Biochemist: The target is a small monomeric GTPase from Leotiomycetes fungi, possibly just one domain, and the binder is a nanobody, numbered sequentially.

Target: MSTSSRNKNDAQRGQRPDFSRIVLIGDNGSGKTALITRFIFNTFPPPSTNSSSTPKRHRTQRVISSQPCIIELVEAEPQPLASRDGNVNEEIVKEIANADAVVLVYSICGLRWHPLHCEIETERDEWWKMPLEGVKRFAGLVRDEEEGDGREGDDEDEVVMMVLGCQKDREHLRIVREERGRDLAAELGCGFAEVEVQSGCEDINAVIDSLVMHVRERRRRRAECSFCKETALPAPTTGFWERILRR

Starting nanobody: QVQLVESGGGSVQAGGSLRLSCAASGRNIFIEQMAWFRQAPGKERENVAVIDVLEGSTYYAESVKGRFTISRDNAKNTVYLQMNSLKPEDTAVYYCAADNTVGPLSTDPDEYDYWGQGTQVTVSS

The two are predicted to dock like this:
């Protein structure tokens, strides 16, 4: 390891960045765009953008746990499975199927235009359920994709998943107590966090760090399982990252 | 669901050592931190040690600093508590706990969603 890199990559011990695709799924107004804007550009509030028809993709590089990672954030349309014409949006289903991690986003303040919320006579003390019902629907979608593929002999083969409560900077408007979101995540067997991104990037950075490290652990477990069954080359993610980064 | 299984408890003379293990298993394992708690007869459950299972940072209660060491083996999804220089006051049921929430390390038992059955540690004389 005495090859001098001419002071360009002194912190890198001959490692190429790994790659993590993180798909964010949540209803409009849940805070997805603000999360991405803070993480990618370190600004707030997000630019006014319309992402209802096409998922947004943002890619950046970070060093996480002393290893560089190319991180791709994909902002998924809240209704990707059915268009207004009733057609299934297969591109969003493909994004979920190819994700390394899926983040199920809701607002702790609730959704002003949620379909169930259009019934104004709903009791206010039950409004907290509506953002979490959306999360449950999306979690079910992610699980259905996994059941279609790899469940044989590998209990730890499921995609990394997290429930994320956003807009904590608006605590005075909260309708979903933290315990409710945390309990749902525990029931689903996935991670949990609440974040605010108005004042800085510390919360979203901690979330992304956690997700990438869990993706790396899942890959290590899969590689060890492959190695036990046969003499295997490095996991497919190595070839994928080299293809992504080739010039 | 995550299941936690403790092992390694038992009886030992004062000044002795024990090593507790806590293995986590389940389908969708997402764990941010693991902790040991203990409860002596007639007392409330108290935190002993906490570890961030991904980055490895730790916290120890003052009563065990320098004597107990919490460590991890992520390949086995297992956390250990090495207990040295044991005292009769360390006699308790020791519980393993795990938490799925991103955030700072917590000593509050109400913030842990997963719990083991507990293992008895008895330090005599």
């Amino acid at each position: 390891m005495s090859t001098s890199s001419r002071n360009k990559n002194d912190a890198q011990r001959g490692q190429r960045p790994d790659f993590s695709r993180i798909v964010l799924i949540g209803d409009n107004g849940s805070g997805k765009t603000a999360l991405i804007t803070r993480f990618i550009f370190n600004t707030f509030p997000p630019p006014s953008t319309n992402s209802s028809s096409t998922p947004k993709r943002h890619r950046t590089q970070r060093v996480i746990s002393s290893q560089p990672c190319i991180i791709e954030l994909v902002e998924a349309e809240p209704q990707p499975l059915a268009s207004r014409d009733g057609n299934v949006n297969e591109e969003i289903v493909k994004e979920i199927a190819n994700a390394d991690a899926v983040v199920l986003v809701y607002s702790i303040c609730g959704l002003r235009w949620h379909p169930l919320h259009c019934e104004i006579e709903t009791e206010r003390d039950e409004w907290w359920k509506m953002p979490l019902e959306g999360v449950k629907r999306f979690a079910g979608l992610v699980r259905d994709e996994e059941e279609g593929d790899g469940r044989e002999g590998d209990d730890e083969d499921e995609v990394v998943m997290m429930v994320l409560g956003c807009q904590k900077d608006r605590e005075h408007l909260r309708i979903v107590r933290e315990e409710r979101g945390r309990d749902l995540a525990a029931e689903l067997g996935c991670g949990f966090a609440e974040v605010e991104v108005q004042s800085g990037c510390e919360d979203i950075n901690a979330v992304i760090d956690s997700l990438v490290m869990h993706v790396r652990e899942r890959r290590r477990r899969r590689a060890e399982c492959s190695f036990c069954k046969e003499t295997a080359l490095p996991a497919p993610t190595t070839g994928f990252w080299e293809r992504i980064l080739r010039r | 669901q995550v299941q936690l299984v403790e092992s390694g408890g038992g009886s030992v003379q004062a000044g002795g050592s024990l090593r507790l293990s806590c293995a986590a298993s389940g389908r969708n394992i997402f764990i941010e931190q693991m902790a040991w708690f203990r409860q002596a007869p007639g007392k409330e459950r108290e935190n002993v040690a906490v570890i961030d299972v991904l980055e490895g940072s730790t916290y120890y209660a003052e009563s065990v600093k320098g004597r107990f060491t919490i460590s991890r083996d992520n390949a086995k999804n297992t956390v250990y508590l090495q207990m040295n220089s044991l005292k009769p006051e360390d006699t308790a049921v020791y519980y393993c706990a795990a938490d799925n929430t991103v955030g700072p390390l917590s000593t509050d038992p109400d913030e842990y969603d997963y719990w083991g059955q507990g293992t008895q540690v008895t330090v005599s004389s």

Where is the site?

Structural biologist: It spans the target's strands around M162 and F192, helices carrying R182 and H214, and a loop bearing E158. All structures and outcomes here are computed predictions, not measurements.

Biochemist: Do the nanobody mutations I29K+F30M improve predicted binding?

Structural biologist: No, they are roughly neutral, so neither is kept. In CDR1, methionine covers the same target patch as phenylalanine, including V160, M162 and H214, suggesting that either hydrophobic side chain serves. K29 adds a backbone hydrogen bond to H214, while the binder's N28 loses the target's E158.

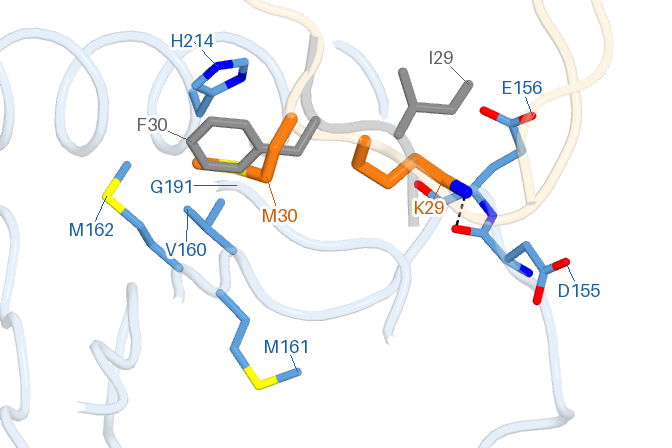
I29K+F30M near target V160, M162 and H214, with old side chains gray, new ones orange and target residues blue. Dashes in these pictures mark polar contacts in a single prediction; only those that persist from model to model count as bonds in the text.

Biochemist: Is N28G+D113P expected to increase affinity?

Structural biologist: Yes, a large increase is expected, and both carry forward. CDR1's G28 gives up asparagine's hydrogen bond to target E158. In CDR3, proline still rests on target A186 but removes a negative charge near target D183. Relieved repulsion may help, though neither mutation is tested alone.

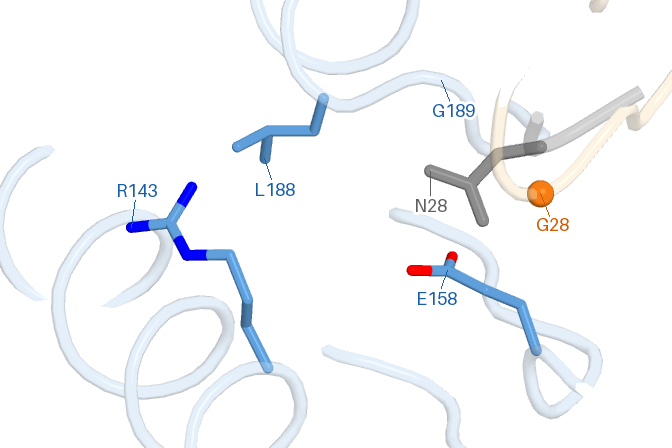
N28G near target E158 and G189.

Biochemist: True or false: with S57T, predicted binding falls below the best design so far.

Structural biologist: False; it is about equal, and serine stays. Neither residue at this CDR2 position touches the target consistently.

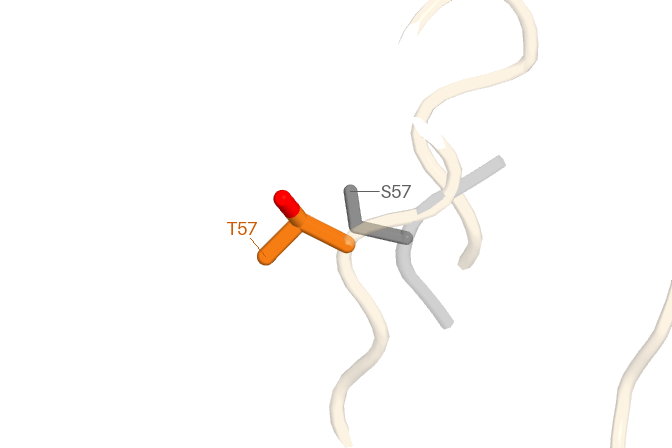
S57T, with no target residue close enough to draw.

Biochemist: Does modelled binding rise after N100H+V102L?

Structural biologist: No, it falls, so both are dropped. These CDR3 residues keep their backbone pairing with target F192. Histidine trades a hydrogen bond to target C190 for bonds to the R182 and A186 backbones, and leucine additionally reaches V207. But the binder's E32 and D110 lose bonds to H214 and R182, so the added bulk may disturb the fit.

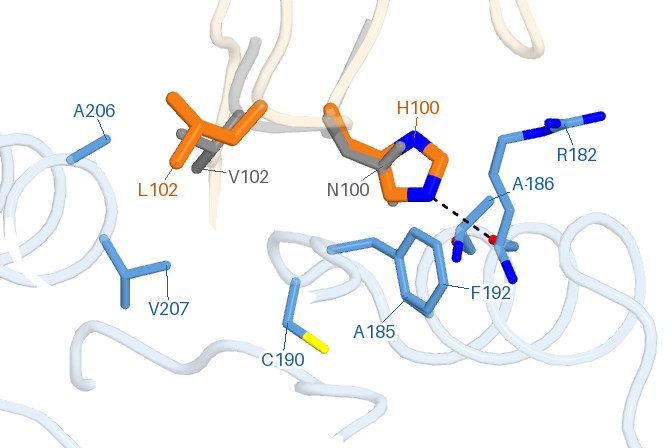
N100H+V102L near target R182, A186, F192 and V207.

Biochemist: Is G28R+I31D predicted to improve on the best design so far?

Structural biologist: No, it is a large step backward, and is discarded. Previously G28 skirted the target's acidic loop and I31 grazed its H214. The variant cannot be placed reliably, so no new contacts explain the loss.

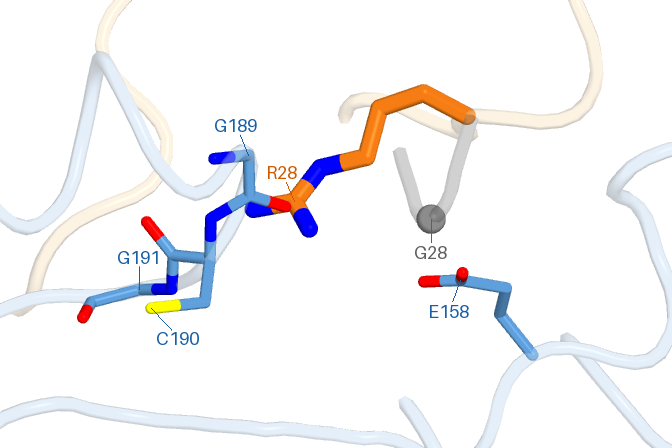
G28R laid onto the earlier design's pose, near target E158 and G189.

Biochemist: Does I31V+E32Q improve computed binding?

Structural biologist: No, it is roughly neutral and not adopted. In CDR1, V31 gains a backbone hydrogen bond to target H214, while Q32 loses glutamate's bond there but keeps the one to S210. The charge at 32 looks dispensable.

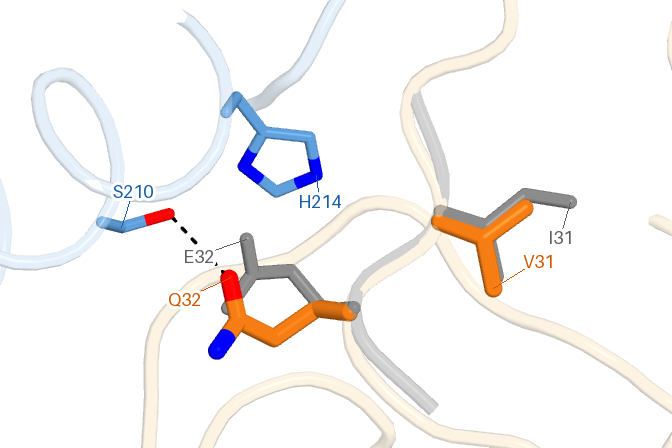
I31V+E32Q near target S210 and H214.

Biochemist: Is T101F expected to increase affinity?

Structural biologist: No, a decrease is expected, so threonine stays. It lies against target F192, and phenylalanine adds A193. The contacts don't explain the drop; perhaps a bulky ring suits this stretch of CDR3 poorly.

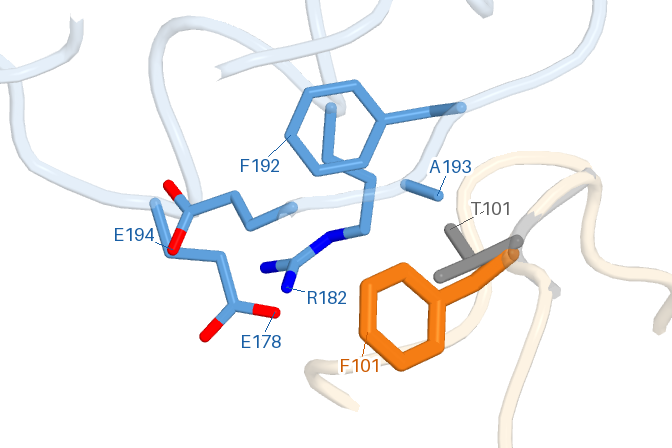
T101F near target F192 and A193.

Biochemist: True or false: S106T+E111R weakens predicted binding.

Structural biologist: False; it improves, and both CDR3 mutations carry forward. Position 106 makes no lasting contact either way. E111 only brushed target R182, whereas arginine forms a salt bridge with target E178. That plausibly outweighs having a positive charge near R182, though its effect isn't isolated.

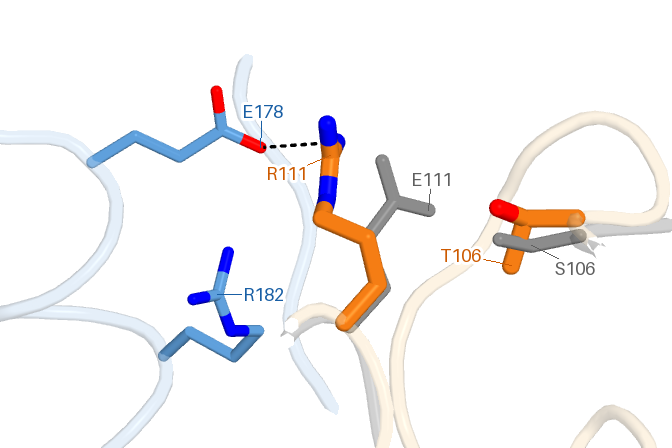
S106T+E111R near target E178 and R182.

Biochemist: Does computed binding rise after D52N?

Structural biologist: No, it stays flat, and aspartate remains. Charged or neutral, this CDR2 residue has no stable contact with the target.

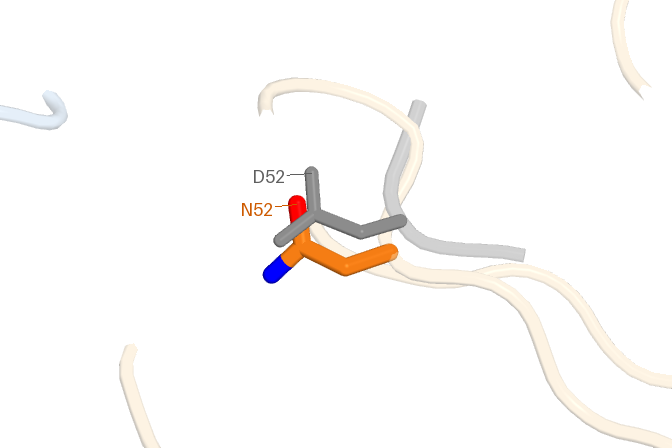
D52N, with no target residue close enough to draw.

Biochemist: Is R27Q+N100R a predicted improvement?

Structural biologist: No, a major step backward, so neither is kept. CDR1's Q27 touches target D155 but loses arginine's salt bridge to E158. R100 bonds to the target backbone at G189 instead of C190, and it loses A186, as do the binder's P113 and Y114. Either mutation could be responsible.

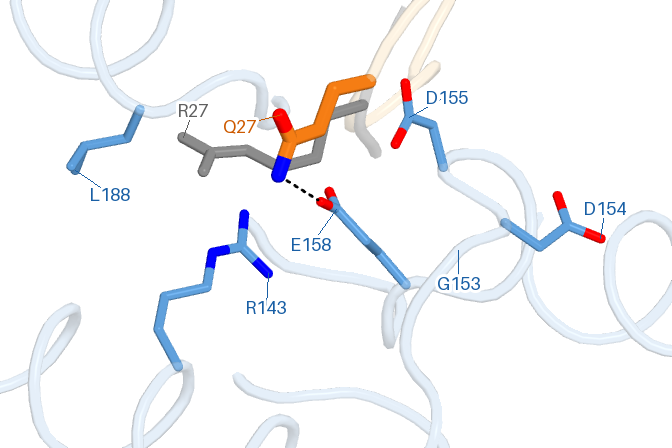
R27Q near target D155 and E158.

Biochemist: Does E55S+N100Q improve modelled binding?

Structural biologist: No, it makes it worse, and is dropped. In CDR2, S55 loses a marginal contact with target M213, and neighboring L54 slips off H214. Q100 bonds to the target backbone at R182 instead of C190. Every longer residue tried at 100 loses that C190 bond, hinting that asparagine's length matters, though each comes with another mutation.

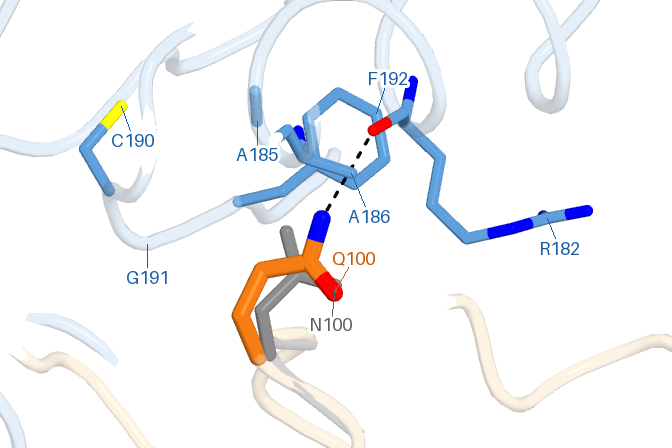
N100Q near target R182, A186 and C190.

Biochemist: Is G28K+F30N expected to increase affinity?

Structural biologist: No, a large decrease is expected, and both are discarded. Lysine, replacing a glycine with little contact, sits by the target's similarly charged R221. N30 bonds to the target's M161 backbone but abandons V160, M162 and C190. Losing hydrophobic cover is a likely cost, possibly compounded by repulsion.

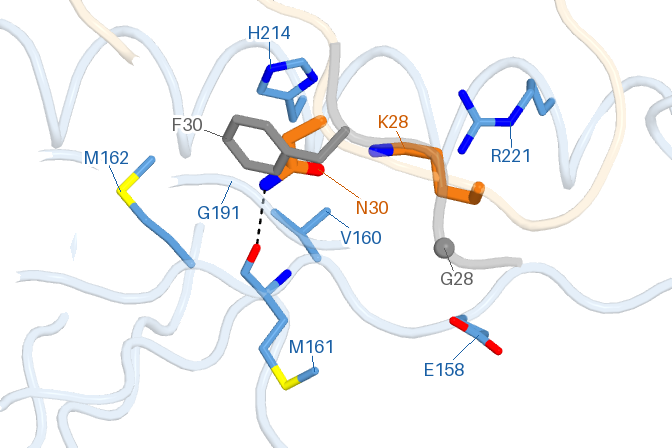
G28K+F30N near target V160, M162 and R221.

Biochemist: True or false: with D99S, predicted binding falls below the best design so far.

Structural biologist: False; it improves, and S99 carries forward. Neither residue at this CDR3 position holds a contact with the target, but neighboring N100 gains a hydrogen bond to the target's R182 backbone. The benefit may be indirect, through the loop's shape.

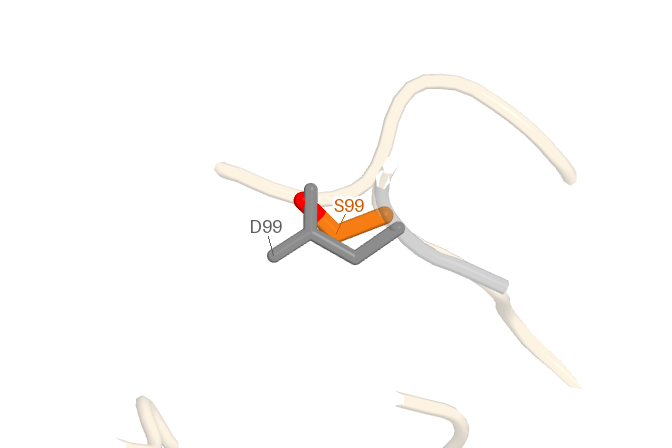
D99S, with no target residue close enough to draw.

Biochemist: Does modelled binding rise after D110N?

Structural biologist: No, it stays flat, so D110 remains. This CDR3 residue bonds to target R182 through its backbone, which asparagine does equally well.

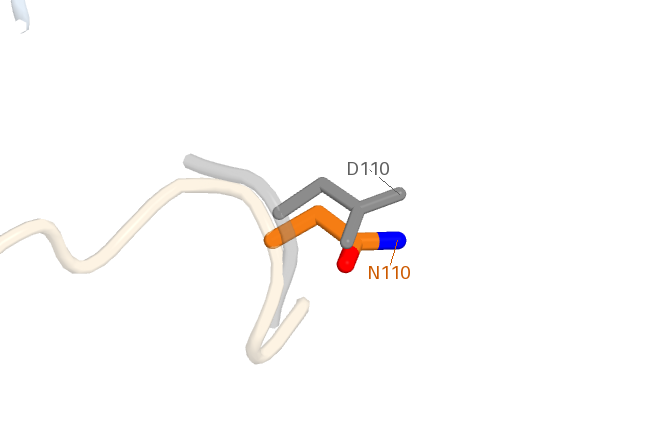
D110N, with no target residue close enough to draw.

Biochemist: Is L54I a predicted improvement?

Structural biologist: No, it is roughly equal, and leucine stays. Both isomers give CDR2 a similar hydrophobic surface against target M213 and H214.

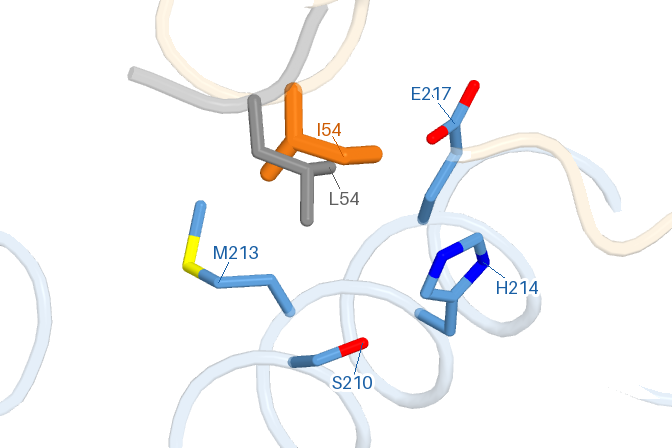
L54I near target M213 and H214.

Biochemist: Does G28R+E32H improve predicted binding?

Structural biologist: No, it is roughly neutral and not adopted. Unlike glycine, R28 forms salt bridges with target E146 and E158, but H32 loses glutamate's hydrogen bonds to S210 and H214, so the effects may cancel. Since arginine can fit here, I31D becomes the likelier cause of the loss in the G28R+I31D round.

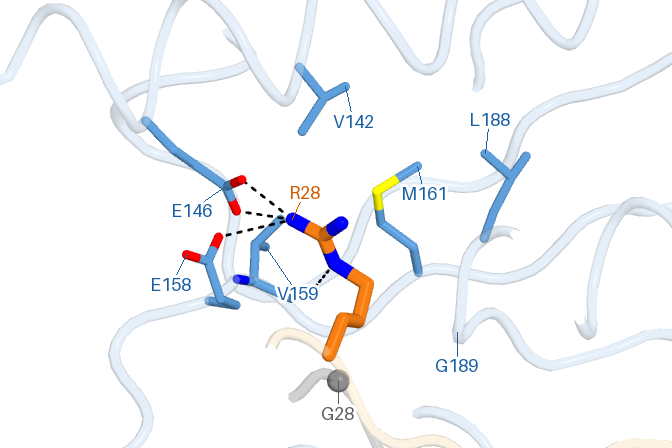
G28R near target E146, E158 and V159.

Biochemist: Which design is best overall?

Structural biologist: The one carrying N28G+D99S+S106T+E111R+D113P, predicted to bind far better than the start, with a confidently modelled interface.

Final nanobody: QVQLVESGGGSVQAGGSLRLSCAASGRGIFIEQMAWFRQAPGKERENVAVIDVLEGSTYYAESVKGRFTISRDNAKNTVYLQMNSLKPEDTAVYYCAASNTVGPLTTDPDRYPYWGQGTQVTVSS

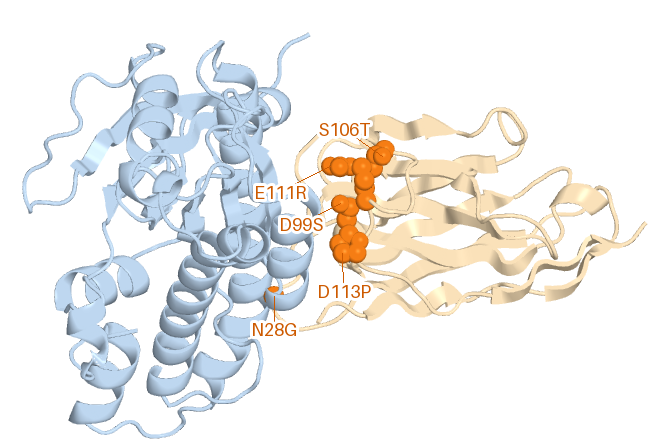
The final complex, with the target pale blue, the binder pale orange and side chains that differ from the start as orange spheres.

Biochemist: What does this target want from a binder?

Structural biologist: The predictions favor CDR3 backbone pairing with target F192 through positions 100 and 102, with compact side chains: N100, T101 and V102. They favor hydrophobic residues at binder position 30, over target V160 and M162, and at 54, against M213 and H214. The binder's R27 and R111 meet the target's E158 and E178, its P113 and Y114 rest on A186, and a hydrogen-bonding residue at 32 reaches S210.

Serine is preferred to aspartate at 99, and bulk at 101 is disfavored. With less certainty, because the mutations come in pairs, the predictions argue against longer residues at 100, a small polar one at 30, and aspartate at 31 or 113. Extra contacts alone do not ensure better predicted binding.